User: Which surface of SufE, the bacterial Fe-S cluster assembly protein, does this nanobody cover? These are the starting sequences.
Target, SufE: MEETISRYKEDFDLFPTANDKLEYIFDLGKKHTTLPEEEKNDETFVEGCASAAWLVGKCKDGRLVLRGEGTSEMAKGMLTLLLDIFNNRTPDEILTFDPEKLHEMGVIELLSPVRQQSLEAFLNKVYAYAKRCKEKEIPNES
Binder, starting nanobody: QVQLVESGGGLVQAEGSLRLSCLVSGDISGNNSLGWYRQAPGKQREFVARILVDGSIEYADSVRGRFTISKDNSKKTLYLQMGSLQPEDTAVYYCRLVSVFSYWGQGTQVTVSS

The two are predicted to dock like this:
Amino acid sequence: MEETISRYKEDFDLFPTANDKLEYIFDLGKKHTTLPEEEKNDETFVEGCASAAWLVGKCKDGRLVLRGEGTSEMAKGMLTLLLDIFNNRTPDEILTFDPEKLHEMGVIELLSPVRQQSLEAFLNKVYAYAKRCKEKEIPNES
Amino acid sequence: QVQLVESGGGLVQAEGSLRLSCLVSGDISGNNSLGWYRQAPGKQREFVARILVDGSIEYADSVRGRFTISKDNSKKTLYLQMGSLQPEDTAVYYCRLVSVFSYWGQGTQVTVSS
């Protein structure tokens, strides 16, 4: 996680203005993938996003495998960045992730308050999947 | 929304002690960290101490060994126990909660006289 975060911070630091950083985020969205329609349902829906979005999380070999789809250009770019950070990480890595890292990258300050709420909704969905993945690693204790 | 209210500031002599409190209210979800910052007149706001998401603790070098950060989750309160206070510790002390949002309290004044 730290290596990926550092790479994005370096990339953001190459762009001198907020508009240049926003364009970088939109360019990340060109790599955005989609989900099959059967995976877009109430369970995968990200509640609280300003635009429709879906996240699928599966626990594989003690790691959370994430895939998603966003519908706005900002959501597509942000989703690409967030998946790059959180995909294929352990639950403990995700559940101890320091949100200060997002502030230090400068990504939070680029977002309107509504978009910040959407980012919080994405992260909360990731955390929820990570908690379920952690419980599956210790499922028979209860 | 999240709200932070600091208390416990005041005037104290050098080598004295104070305990700051920060009451956290509102809906908090997801990963977050809690900490203390301070700002002396004419200076930039500086880090003092924080409790990270994993419960580990960080201190600024200038306060290490003199200050103790702690929290009581049942009371939703963050504490800063300040000991061996010096005049250079004089500042407004701010509580901060970091999630996707960064929340600040209004601050509490600490004044250390020589």

Advisor: It covers a mostly helical face of SufE: I94, L95, T96, P99, E100, H103 and I108, then Q116, Q117, L119, E120, L123, N124, Y127 and K131, with F97 and D98 in a loop. The surface mixes nonpolar patches with acidic D98, E100 and E120. On the binder, CDR1 reaches N124, Y127 and the I94-F97 stretch, CDR2 sits by T96 and D98, and CDR3 runs from E100 to E120. Numbering is sequential along each chain. No binding was measured for anything discussed here; structures and effects alike are computed.

User: Round one combines G30F+N31Y in CDR1 with R96N in CDR3. Which way does predicted binding go?

Advisor: Sharply downward, so the baseline stays. In the baseline, the binder's N31 side chain hydrogen-bonds to the backbone of I94 and F97 and rests against P99 and Y127, while R96 forms a salt bridge with E100. G30 only grazes N124 and Y127. With the triple mutant, the model finds no placement it trusts. One likely factor is that neutral N96 cannot replace arginine's charge pairing, but the three mutations are not separated.

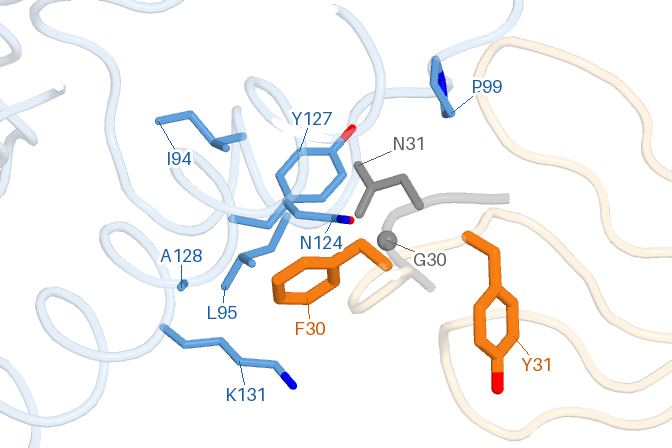
G30F and N31Y near target residues I94, L95, P99, N124 and Y127, with the old side chains gray, the new ones orange and the target blue. Throughout, dashed lines are the polar contacts of just the one model drawn; only those that persist from model to model count as bonds in the text.

User: Next, V53W+S56I, both in CDR2. Could this pair weaken the interaction with the target?

Advisor: Yes, it is predicted to weaken it greatly, and the baseline is kept. V53 makes a small nonpolar contact with the target's T96; S56 has no steady contact. The variant's docking becomes too uncertain to read new contacts. Tryptophan may simply be too large beside T96, though S56I could also contribute.

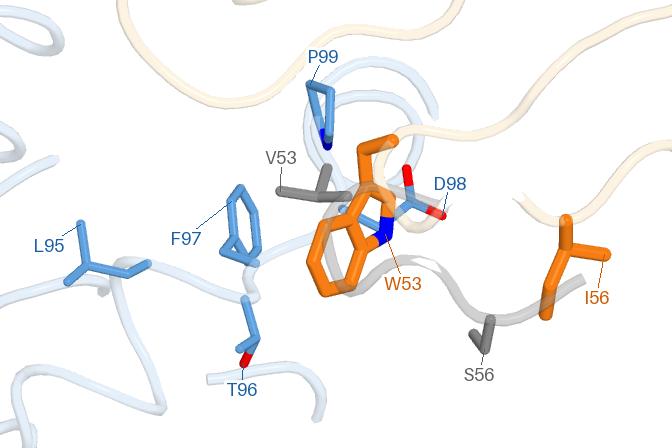
V53W and S56I in CDR2, with target residues T96, F97, D98 and P99.

User: Round three takes G30L in CDR1 with V98N+V100L in CDR3. Does it weaken the interaction between binder and target?

Advisor: Yes, by a large predicted margin; the baseline is unchanged. V98 lies against P99 and E100. V100 touches Q116, L119 and E120, and its backbone hydrogen-bonds to H103. None of this survives as a dependable modelled interface. Polar N98 probably suits the contact with P99 less well than valine, but the round cannot say which mutation matters most.

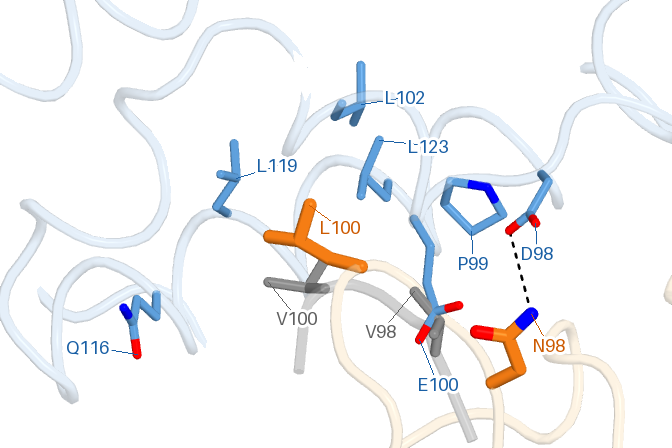
V98N and V100L in CDR3, with target residues P99, E100, L119 and L123.

User: Then N31G in CDR1 with S102T at the end of CDR3. Is that an upgrade?

Advisor: No, a marked downgrade by prediction, so the baseline carries on. N31 is the residue holding the backbone of I94 and F97, whereas S102 only brushes H103. The variant has no reliable predicted pose. Glycine has no side chain to make N31's hydrogen bonds, which probably hurts, although S102T was changed alongside it.

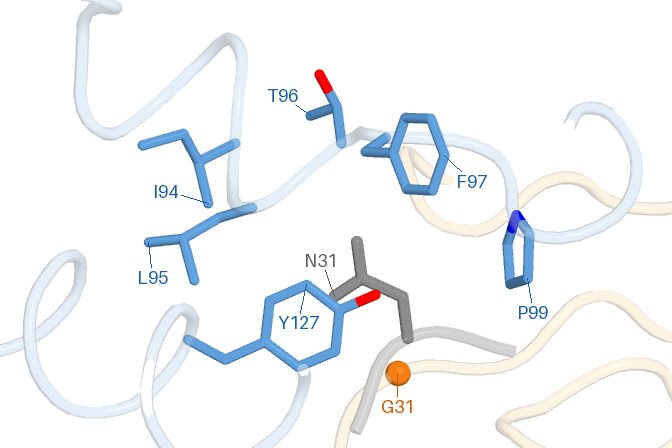
N31G laid onto the earlier design's pose, with target residues I94, F97, P99 and Y127.

User: What about D54Y in CDR2 plus V100N in CDR3? In which direction should binding change?

Advisor: Binding is expected to deteriorate severely, and the baseline remains. D54 sits against T96, and V100 fills a spot by Q116, L119 and E120. After the swap, the prediction no longer commits to one way of binding. Asparagine is likely a poor substitute for valine beside nonpolar L119, but D54Y may share the blame.

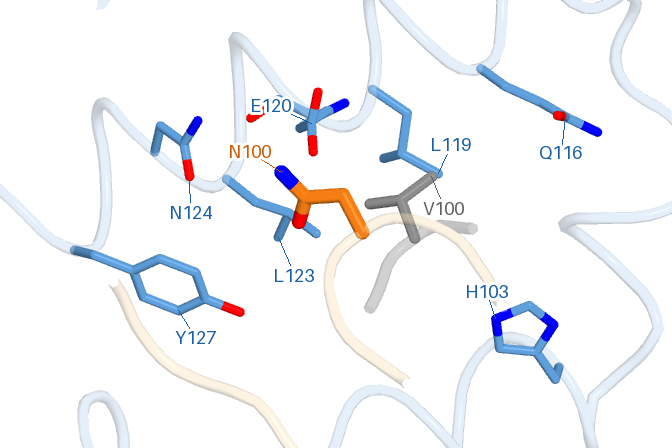
V100N laid onto the earlier design's pose, with target residues H103, Q116, L119 and E120.

User: Could S99I+F101L, two CDR3 mutations, weaken the interaction with the target?

Advisor: Yes, very strongly according to the prediction; the baseline holds. The backbone of S99 hydrogen-bonds to H103, and F101 covers Q116, Q117 and E120. With both replaced, the model cannot place the nanobody with any assurance. Leucine is smaller than phenylalanine and lacks its aromatic ring, so it probably covers less of that patch. How much S99I adds is unknown.

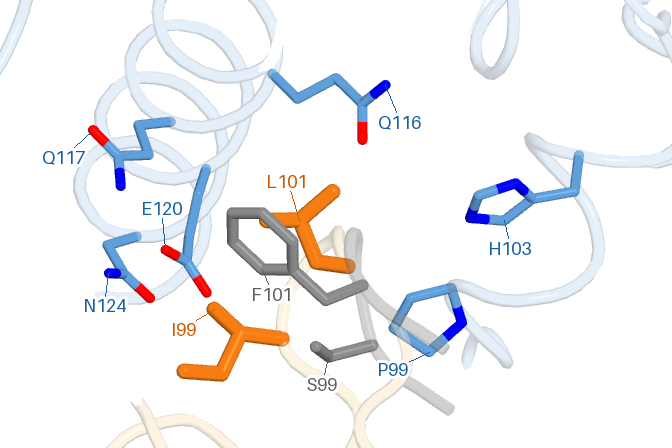
S99I and F101L in CDR3, with target residues H103, Q116, Q117 and E120.

User: Now S29M in CDR1 with S99D in CDR3. Does this weaken the interaction?

Advisor: Yes, it is predicted to weaken it heavily, leaving the baseline in place. S29 hydrogen-bonds to N124, while S99 holds H103 through its backbone. Neither contact can be traced with confidence in the variant. A negative charge at position 99 may be repelled by nearby E120, though losing serine at position 29 could matter too.

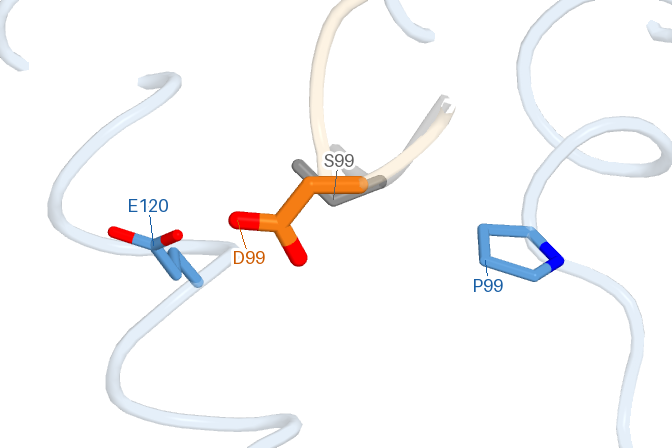
S99D laid onto the earlier design's pose, with target residues P99 and E120.

User: Round eight is S33I in CDR1 with S99Q in CDR3. Is it an upgrade?

Advisor: No, a large predicted downgrade; the baseline stays. Here the model does give a readable pose, but a shifted one. I33 presses on D98 and P99, where S33 only skimmed D98. Q99 leans on E120 and no longer has the backbone hydrogen bond to H103. N31 gains a hydrogen bond to K131 but loses those to I94 and F97, and S29 loses N124. These lost hydrogen bonds plausibly outweigh the gains.

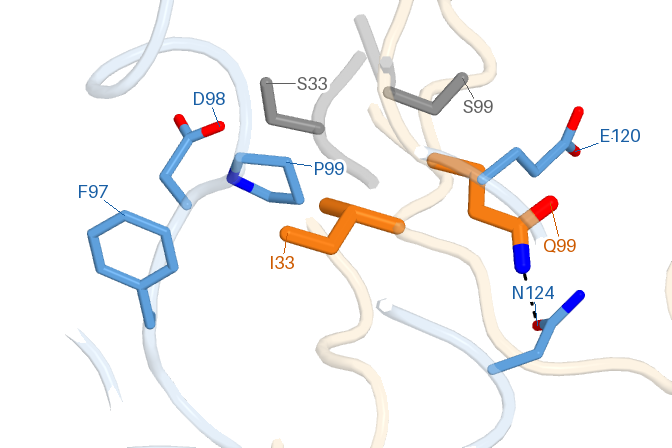
S33I and S99Q, with target residues F97, D98, P99, E120 and N124.

User: The same two positions again, now as S33T+S99T. Which way does binding go?

Advisor: Binding is predicted to improve, and this becomes the new baseline. T99 keeps the backbone hydrogen bond to H103 and adds one to E120. T33 makes only light contact with D98 and P99, and N31 no longer rests on P99. The extra bond to E120 is a reasonable explanation, but the two mutations were not tested apart.

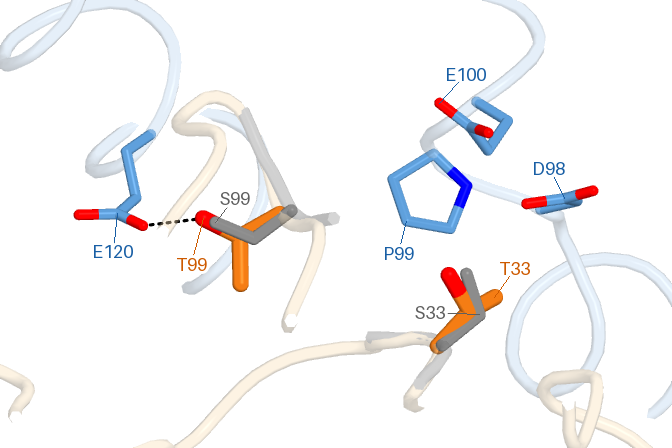
S33T and S99T, with target residues D98, P99, E100 and E120.

User: On that baseline, N32Y in CDR1 goes with S102V in CDR3. Could they weaken the interaction?

Advisor: Unlikely; they are predicted to strengthen it, and the pair joins the baseline. The direct contacts hardly change: position 32 still just grazes P99, and position 102 still just grazes H103. The visible gain is next door, where V100 now also touches I108. That offers only a partial explanation.

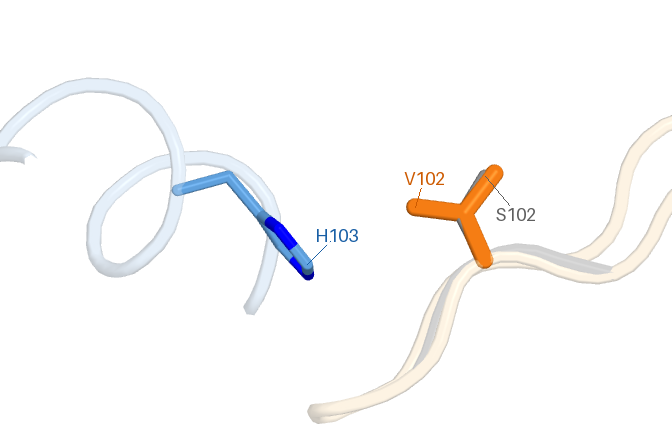
S102V in CDR3, with target residue H103.

User: Does V98L+F101R, both in CDR3, weaken the interaction between the binder and the target?

Advisor: Yes, predicted binding is plainly weaker, though the pose stays readable; the baseline is retained. L98 trades P99 for H103 while keeping E100. R101 still covers Q116 and Q117 and gains a salt bridge with E120. Elsewhere, N31 loses L95 and D54 loses T96, while R50 gains contact with E100. The contacts alone don't settle why this scores lower: an added salt bridge evidently isn't enough.

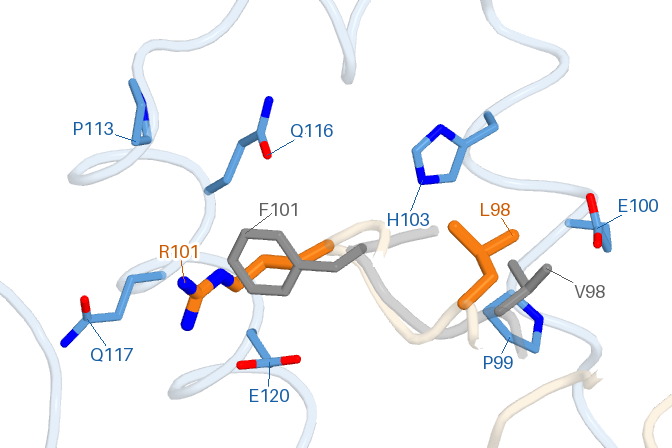
V98L and F101R in CDR3, with target residues P99, E100, H103, Q116, Q117 and E120.

User: Round twelve pairs N31S in CDR1 with R50F in CDR2. An upgrade?

Advisor: No, a steep downgrade in the prediction, and the baseline survives. N31 still binds the backbone of I94 and F97 and now touches L95 and Y127; R50 forms a salt bridge with D98. The variant offers no interface solid enough to interpret. Phenylalanine has no charge with which to pair D98, a probable cost, but N31S is mixed in.

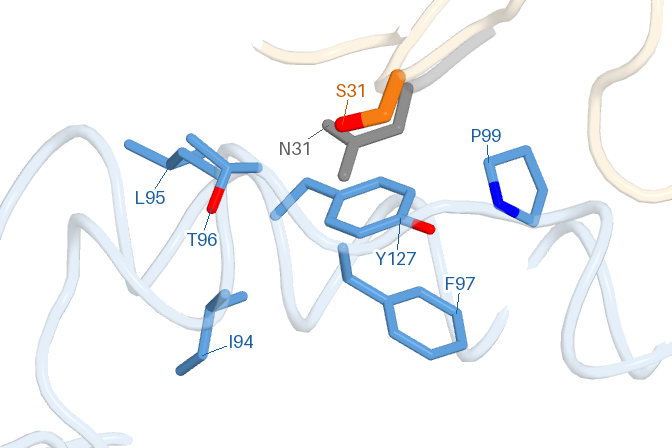
N31S laid onto the earlier design's pose, with target residues I94, L95, F97 and Y127.

User: And S29K in CDR1, D54P in CDR2 and V102A in CDR3 together? What is the direction of change?

Advisor: Binding is predicted to fall substantially, so the baseline is not replaced. S29 had hydrogen bonds to N124 and, through its backbone, to K131; K29 merely skims both residues. P54 still meets T96, and A102 still touches H103 lightly. Placing one lysine near another, K131, likely brings unfavorable repulsion, though the other two mutations can't be cleared.

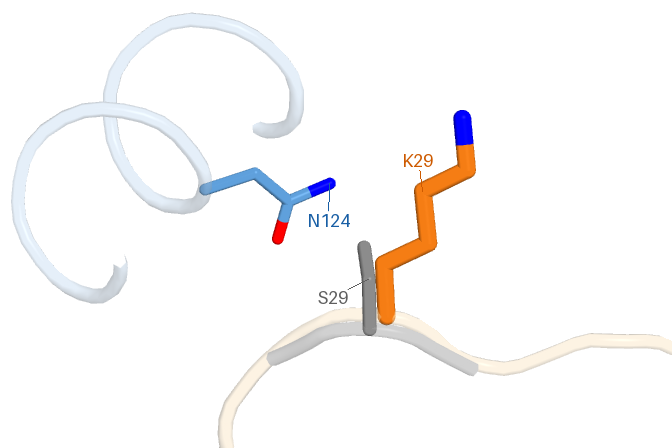
S29K in CDR1, with target residue N124.

User: Round fourteen changes three CDR2 residues, L52V+V53P+I57L. Could this weaken the interaction?

Advisor: Unlikely; it is predicted to strengthen it, giving a new baseline. V52 settles against D98, which L52 only grazed. P53 touches T96, F97 and D98, where V53 met T96 alone. T33 in CDR1 gains a hydrogen bond to D98. Position 57 has no steady contact before or after. The closer fit around D98 probably helps, but credit belongs to the set.

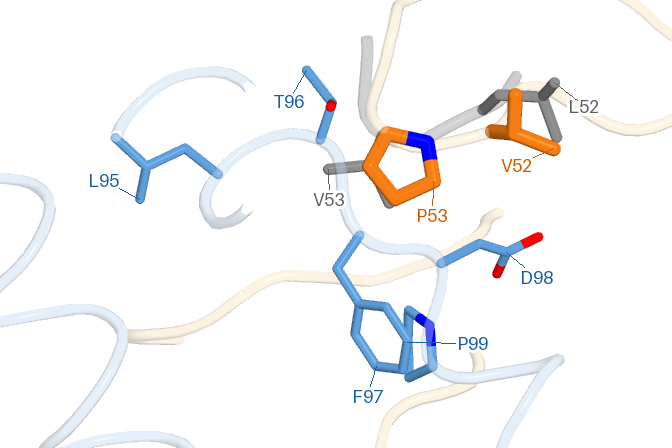
L52V and V53P in CDR2, with target residues T96, F97, D98 and P99.

User: Finally, P53A in CDR2 with V98R in CDR3. Does that weaken the interaction?

Advisor: Yes, profoundly, by prediction, and the baseline stands. P53 spans T96, F97 and D98, and V98 lies on E100. The variant leaves the modelled binding mode unresolved. Alanine is smaller than proline and probably covers less of that surface; V98R may be equally responsible.

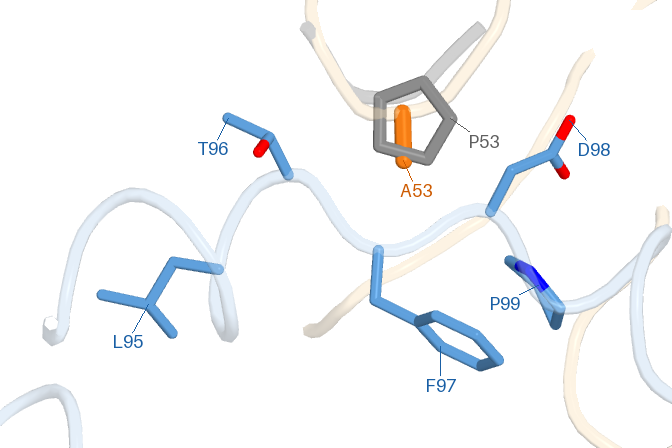
P53A laid onto the earlier design's pose, with target residues T96, F97 and D98.

User: So which design comes out on top?

Advisor: The round fourteen design, carrying S33T+S99T, N32Y+S102V and L52V+V53P+I57L. It is predicted to bind far better than the start, with a confidently modelled interface.
Final nanobody: QVQLVESGGGLVQAEGSLRLSCLVSGDISGNYTLGWYRQAPGKQREFVARIVPDGSLEYADSVRGRFTISKDNSKKTLYLQMGSLQPEDTAVYYCRLVTVFVYWGQGTQVTVSS

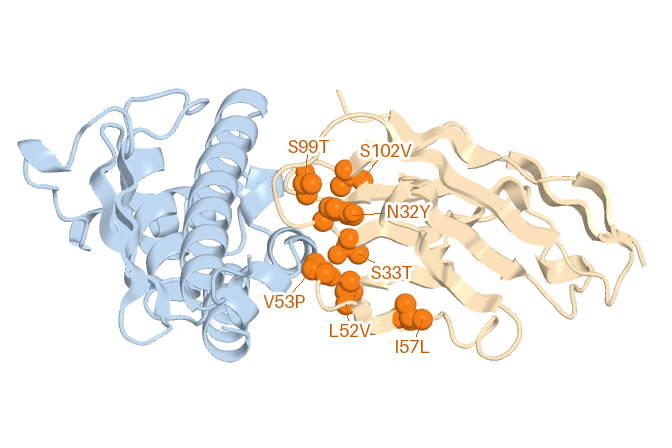
The whole final complex, with SufE pale blue, the nanobody pale orange and the changed side chains as orange spheres.

User: What does this surface want from a binder, then?

Advisor: The predictions favor keeping N31, whose side chain holds the backbone of I94 and F97; tyrosine, glycine and serine all appeared in losing rounds. They also favor a small hydroxyl residue at 29, near N124 and K131, rather than methionine or lysine. Positive R50 and R96 suit acidic D98 and E100, and neutral replacements did poorly in mixed rounds.

In CDR2, a compact nonpolar residue at 53, proline best so far, suits T96, F97 and D98; tryptophan and alanine both featured in losses. In CDR3, position 99 favors threonine, which reaches E120 while its backbone holds H103; isoleucine, aspartate and glutamine fared badly. Valine at 98 and 100 and phenylalanine at 101 are the safest choices, since every round altering them lost.

Avoid bulk beside T96, added positive charge near K131, and trading the phenylalanine for a salt bridge to E120. Because mutations always came in groups, these are leanings, not proven single effects.